An exposed edge strand beside a helix poses a two-part chemical problem: its backbone needs hydrogen-bond partners, while the greasy side chains nearby need cover. The target here, a nuclear transport factor 2 family protein from Mesorhizobium, offered such a site to a 76-residue minibinder. All structures and effects on binding came from computational prediction, with none measured in a laboratory.

Target sequence: MTKISKNYSDVAEMLGQYFDGLYNCDAPLLGHVFHPKAQLATVSEGNLATVDIPGWLEVVAKRESPASRKEARVDRILSIEFGSQNTASARVQCAIGPKLFTDFLSLVLLADGWKIMAKVYQFEPLD

Starting binder: EVKVEEIEDPELKKEVRDAIKVLEEVVEKQKPRDGDTYLTVSFYYGDKRVVISQSGPEDPPRITIEPYRRRRRRRR

Predicted complex (target, then binder):
Amino acid sequence: MTKISKNYSDVAEMLGQYFDGLYNCDAPLLGHVFHPKAQLATVSEGNLATVDIPGWLEVVAKRESPASRKEARVDRILSIEFGSQNTASARVQCAIGPKLFTDFLSLVLLADGWKIMAKVYQFEPLD
Amino acid sequence: EVKVEEIEDPELKKEVRDAIKVLEEVVEKQKPRDGDTYLTVSFYYGDKRVVISQSGPEDPPRITIEPYRRRRRRRR
Repeated sequence: MTKISKNYSDVAEMLGQYFDGLYNCDAPLLGHVFHPKAQLATVSEGNLATVDIPGWLEVVAKRESPASRKEARVDRILSIEFGSQNTASARVQCAIGPKLFTDFLSLVLLADGWKIMAKVYQFEPLD
Repeated sequence: EVKVEEIEDPELKKEVRDAIKVLEEVVEKQKPRDGDTYLTVSFYYGDKRVVISQSGPEDPPRITIEPYRRRRRRRR
């Protein structure tokens, strides 16, 4: 396996862990794939909404999971763009309840693997 | 758009071939909906940008290789 294909495979695997973390509301797993300094951001009703990782994981830990509601899995990778051997961006989708989220993820490769440094997202109604 | 066999640089040919294998595995696992999903991976190799994409498991992957100029750090 070449260096580019290994990075591709490793990012795809980490994104799978991200999807599993969301589906199960697995706060420890999500804390593994996100860097502690990462930020989540969206625009809600015209206003910037941000949250840091400790605050987000606290919310996730209290949430009823899609898995507990027996929701069908709707998650997929749309694109991965490598900027270098240690920087990338990804565009992904996943359904949580009545919402289909599209996430723009900024990724870095560190000694312990690929980590999410930023999640900028929006949702639309799930049909 | 190019075919893998048209890639003259042996190292790049191997990188593209191996990346296609990973892409095909991802596409098969997530089984994109008709017309809904268009999985793309892109990367830089020397002065080139490589884009590989696939719409579904029954479609062949598509490869684009285009010039890319990296900015160098320079004095003045």

In the starting design, the binder's first strand paired with target Leu78, Ile80 and Phe82. Its helix lay against target Thr2, Ile4, Ser5, Tyr8 and Ser9, and the connecting loop reached target Arg76 and Ile77. Each variant added binder mutations to the best design so far and was compared with it.

With E15M and F43L, the binder was predicted to bind far more loosely. Glu15, in its helix, had hydrogen-bonded to target Thr2 and the Ile4 backbone, while Phe43, in its first strand, had packed against that Ile4. Methionine lacks the carboxylate and leucine the ring, but no reliable pose emerged to show which mattered.

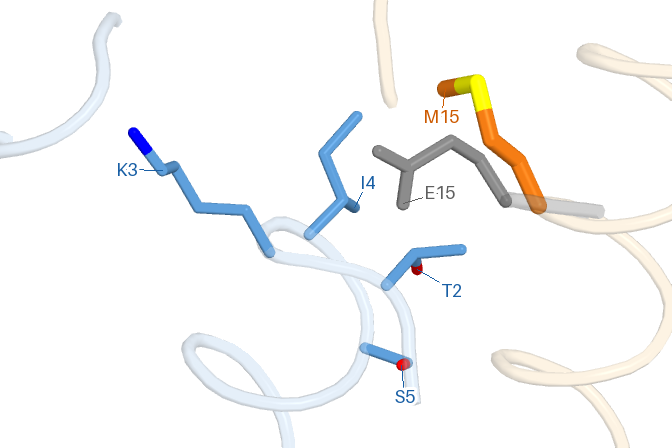
E15M beside target Thr2, Lys3, Ile4 and Ser5, with the old side chain gray, the new one orange and target residues blue. Dashes in these pictures mark polar contacts in a single prediction; the text counts only contacts that most of the models share.

E15V with F43L was a large predicted loss. Val15 still packed against target Thr2 and Ile4 but lacked glutamate's hydrogen bonds. Leu43 kept target Ile4 and added Phe82, so touching more residues did not ensure a better result.

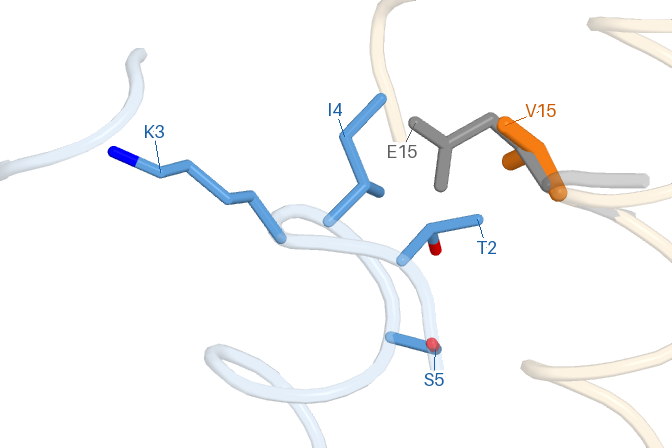
E15V beside target Thr2, Lys3, Ile4 and Ser5.

F43V with R49F was likely to be very detrimental to binding. Valine offered less surface for covering target Ile4, and phenylalanine could not reproduce the salt bridge from Arg49, in the binder's second strand, to target Glu81. The pose was too uncertain to separate these possible costs.

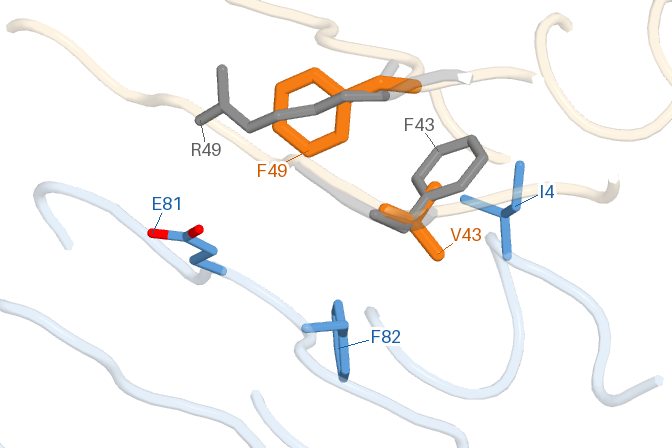
F43V and R49F with target Ile4, Glu81 and Phe82.

Bearing A19M and T40S, the binder was expected to bind less strongly. Ala19, in the helix, had only grazed target Ser5 and Tyr8; methionine packed against both and Ile4, but binder Val22 lost Ser5 and binder Leu23 lost Tyr8. Ser40 preserved the strand's backbone bonds to target Leu78 and Ile80, suggesting that the added bulk had disturbed the helix.

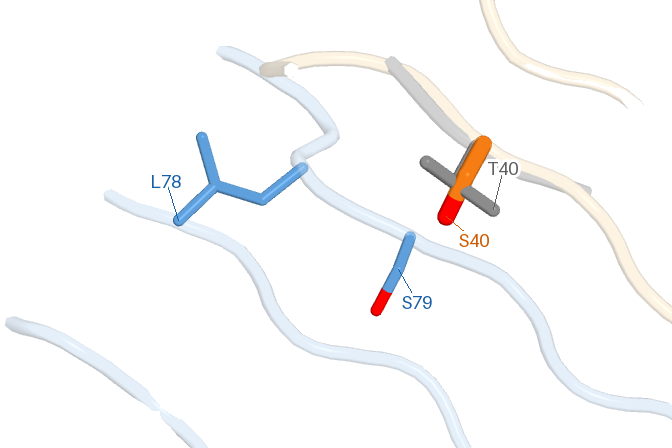
T40S beside target Leu78 and Ser79.

The model indicated that E15R with R33H greatly weakened the interface. Arginine reversed the charge facing target Thr2 and Ile4, while histidine replaced a loop residue that had merely brushed target Arg76. Without a trustworthy pose, the cause stayed open.

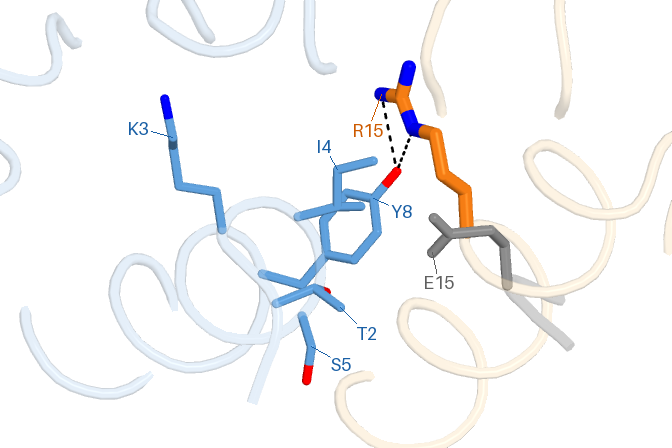
E15R among target Thr2, Lys3, Ile4, Ser5 and Tyr8.

With Q30I and S42Y, predicted binding was much looser. Gln30, in the loop, had packed against target Arg76 and hydrogen-bonded to the Ile77 backbone, a bond isoleucine's side chain cannot make. Ser42 had paired with target Ile80 and Phe82, where tyrosine may have been too bulky, though no dependable pose was found.

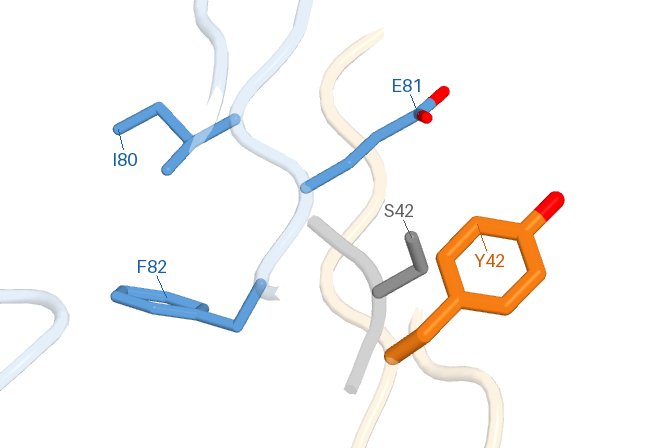
S42Y beside target Ile80, Glu81 and Phe82.

L39I with F43L was a large loss for computed binding. Leu39, in the first strand, had packed against target Ile77 and Leu78, whereas isoleucine, branching closer to the backbone, hardly reached them. Leu43 still met target Ile4, though without an aromatic face.

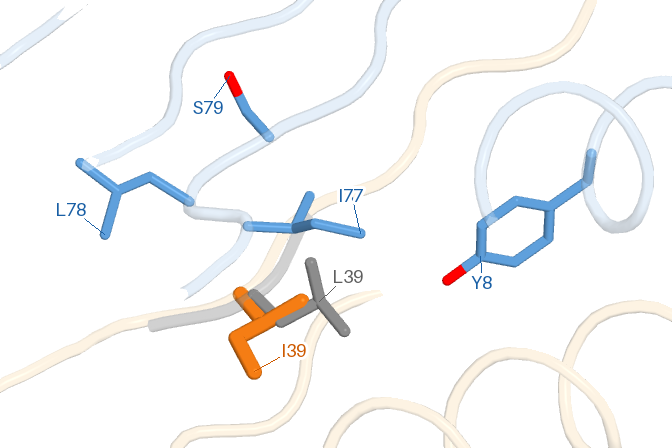
L39I with target Tyr8, Ile77, Leu78 and Ser79.

D18N with A19L was likely to harm binding severely. In the helix, Asn18 still packed against target Thr2 but lost aspartate's hydrogen bond to its backbone. Leu19 pressed on target Tyr8, while binder Val22 lost Ser5 and Ser9, again hinting that bulk at position 19 displaced neighboring contacts.

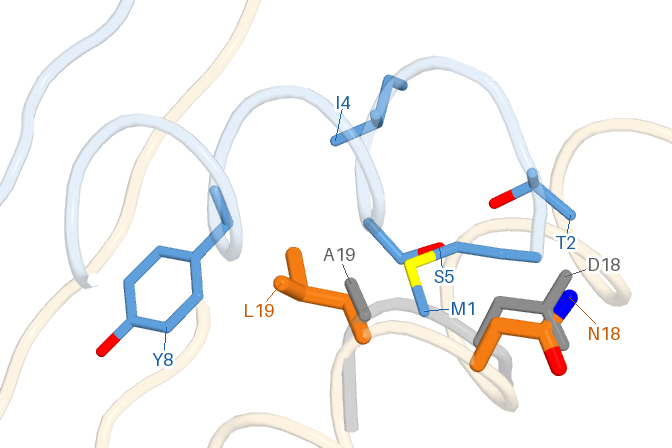
D18N and A19L with target Met1, Thr2, Ile4, Ser5 and Tyr8.

Bearing L39I and F43I, the binder was predicted to bind far less strongly. Ile39 kept target Ile77 but lost Leu78, and Ile43 stayed against target Ile4. Binder Tyr44 even gained a hydrogen bond to target Glu81. These modest changes did not explain so large a drop, although the ring at position 43 was again absent.

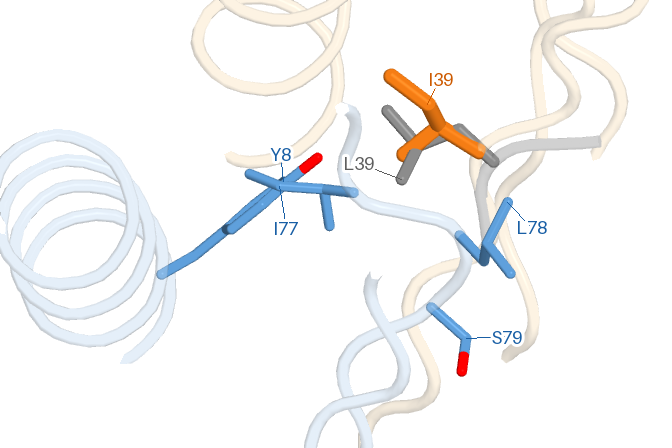
L39I beside target Tyr8, Ile77, Leu78 and Ser79.

According to the model, E15V with L23R weakened the interface. Valine again gave up the hydrogen bonds at position 15. Leu23, in the helix, had packed against target Tyr8, which arginine scarcely touched; a charged side chain was probably poor cover for that ring. Binder Gln30 also lost its bond to target Ile77.

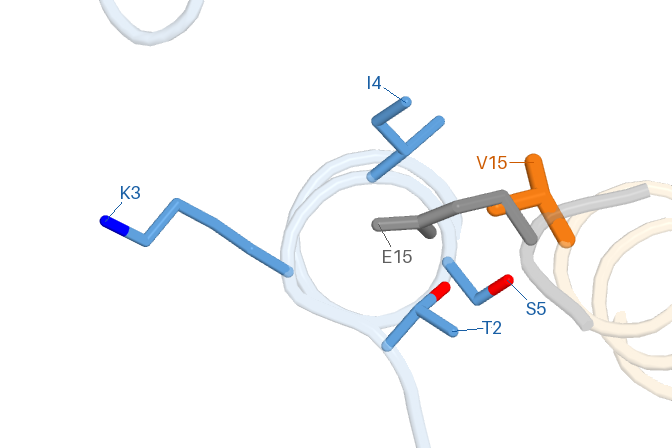
E15V with target Thr2, Lys3, Ile4 and Ser5.

With L23M and L39V, the binder was predicted to bind more tightly, and this became the best design so far. Flexible, nonpolar Met23 kept the packing on target Tyr8. The smaller Val39 only skimmed target Tyr8, Ile77 and Leu78, while binder Val26 gained contact with Ile77. The pair may have let the helix settle closer, but neither mutation was tested alone.

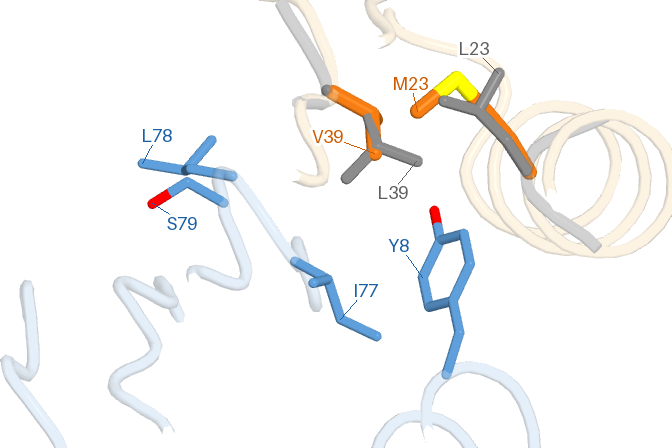
L39V and L23M with target Tyr8, Ile77, Leu78 and Ser79.

A19W with Q30V was a large predicted loss. Tryptophan put a bulky ring where alanine had faced target Ser5 and Tyr8, and valine removed the amide that had bonded to the target's Ile77 backbone. Either could have been costly, but the pose was unresolved.

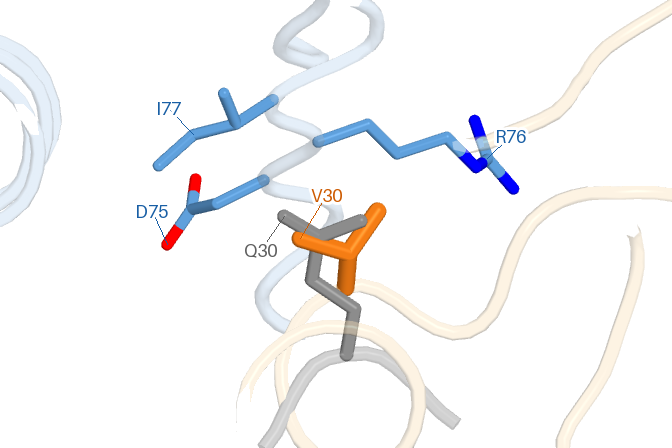
Q30V beside target Asp75, Arg76 and Ile77.

A19L with F43Q was likely to be strongly detrimental. Leu19 packed against target Ile4, Ser5 and Tyr8, and Gln43 hydrogen-bonded to target Asn7 and the Ile4 backbone while packing on Ile4 and Phe82. However, binder Glu15 and Asp18 lost their bonds to target Thr2, and binder Val26 lost Ile77. The new contacts apparently could not repay these losses.

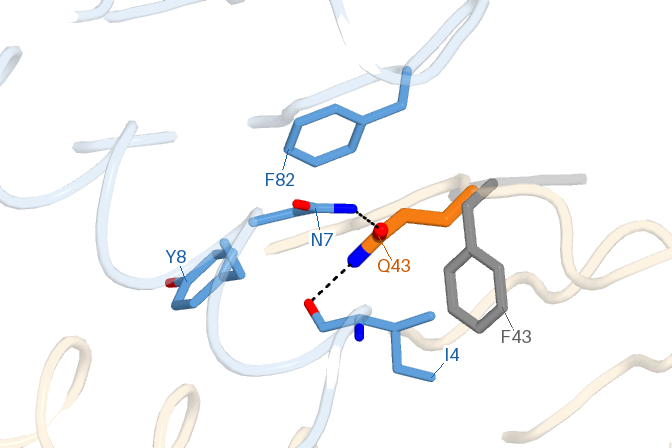
F43Q among target Ile4, Asn7, Tyr8 and Phe82.

Bearing T40S and F43W, the binder was expected to bind more strongly, and both mutations were carried forward. Ser40 gave up threonine's packing on target Ser79 but kept the strand pairing, while Trp43 set a larger ring against target Ile4. In the binder's loop, Pro32 and Asp36 gained contacts with target Arg76, and Arg33 with target Val74. Binder Glu15 lost its hydrogen bonds, so these were evidently dispensable here. Tryptophan plausibly gave better cover, but its share of the gain was not isolated.

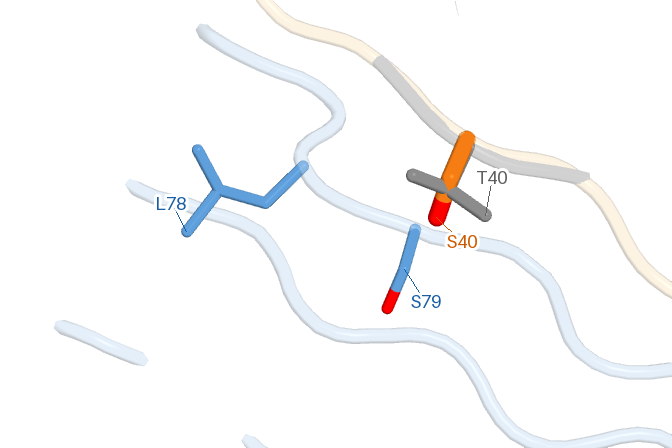
T40S with target Leu78 and Ser79.

In the model, A19P with S42D weakened the interface greatly. Pro19 packed against target Ile4 and Ser5, but proline tends to distort helices, and binder Lys14, Glu15 and Val22 each lost packing. Asp42 kept the strand pairing yet placed a negative charge near target Glu81, where repulsion was likely.

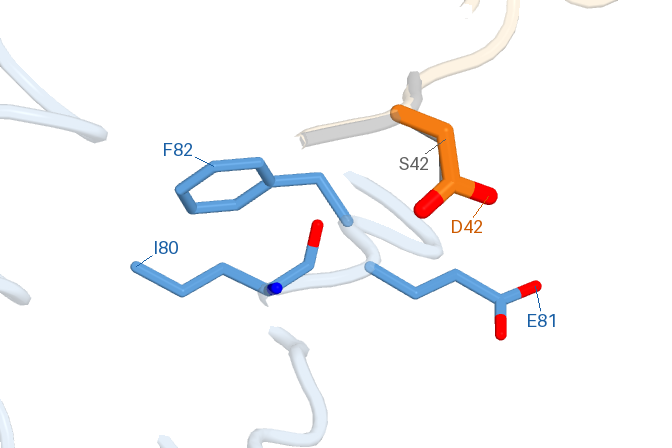
S42D beside target Ile80, Glu81 and Phe82.

With Q30R and R49Y, predicted binding was looser. Arg30 exchanged glutamine's contacts with target Arg76 and Ile77 for packing on Phe19 and a salt bridge to Asp75, but came near the target's positive Arg73. Binder Lys31 lost its backbone pairing with that Asp75. Tyr49 reduced the salt bridge with target Glu81 to a hydrogen bond.

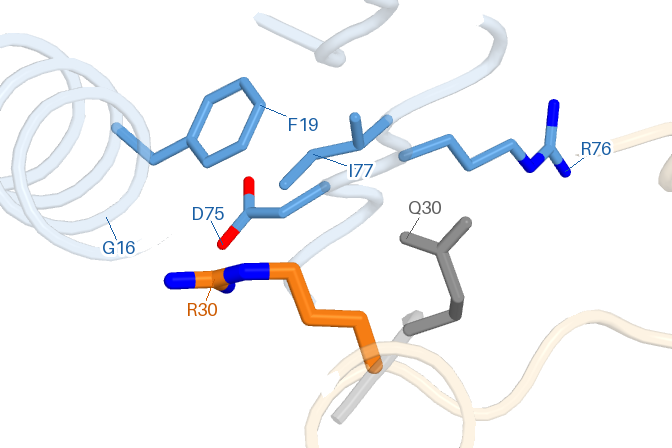
Q30R with target Gly16, Phe19, Asp75, Arg76 and Ile77.

Q30R with R76Q was a loss for modelled binding. The binder's own position 76, at the end of its tail, made no lasting target contact before or after. Arg30 again bridged to target Asp75 near Arg73, and binder Lys31 again lost its backbone pairing. The repetition suggested that arginine disrupted the loop's fit by more than its salt bridge was worth.

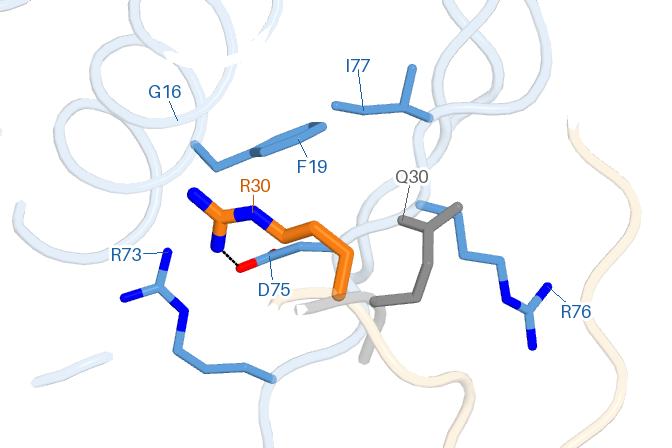
Q30R among target Gly16, Phe19, Arg73, Asp75, Arg76 and Ile77.

V41I with W43D was likely to be detrimental. In the first strand, Ile41 kept valine's contacts with target Tyr8 and Phe82 but lost Ile80. Asp43 gained a salt bridge to target Lys3 and a hydrogen bond to Asn7, while touching Ile4 and Phe82. Elsewhere, binder Asp18, Arg33 and Asp36 lost contacts. A small charged group probably suited this greasy patch less well than tryptophan.

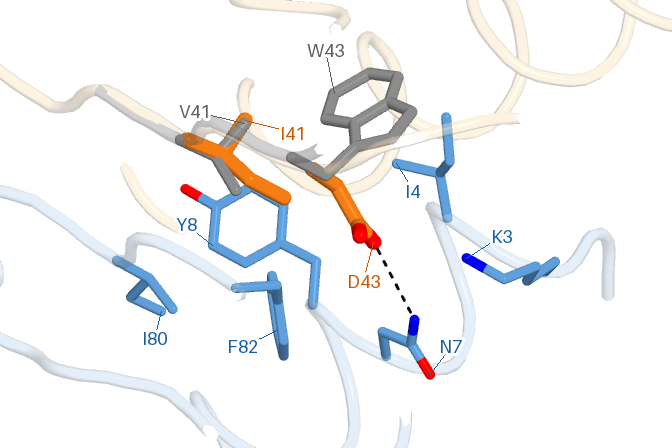
V41I and W43D with target Lys3, Ile4, Asn7, Tyr8, Ile80 and Phe82.

The best design overall carried L23M, L39V, T40S and F43W. It was predicted to bind far better than the start, with a confidently modelled interface.

Final binder: EVKVEEIEDPELKKEVRDAIKVMEEVVEKQKPRDGDTYVSVSWYYGDKRVVISQSGPEDPPRITIEPYRRRRRRRR

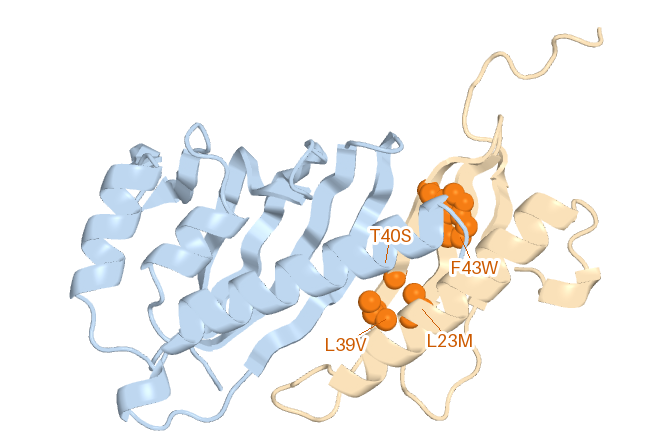
The whole final complex, with the target pale blue, the binder pale orange and side chains that differ from the start as orange spheres.

For this target, the predictions favored a binder strand paired through positions 40 and 42 with target Leu78, Ile80 and Phe82, with small, neutral serines at both. They favored an aromatic ring at 43 over target Ile4, and nonpolar packing from binder Val22, Met23, Val26, Val39 and Val41 around target Tyr8 and Ile77. The favored polar contacts joined binder Asp18 to target Thr2, Gln30 to the Ile77 backbone, Lys31 to the Asp75 backbone, Asp36 to Arg76, and Arg49 to Glu81.

Because mutations came in pairs, these preferences remained inferences. Every variant that replaced Glu15, Ala19 or Gln30, or removed the ring at 43, was predicted to bind worse. The features to avoid appeared to be bulk or proline at 19, positive charge at 23 or 30, and a large or acidic side chain at 42.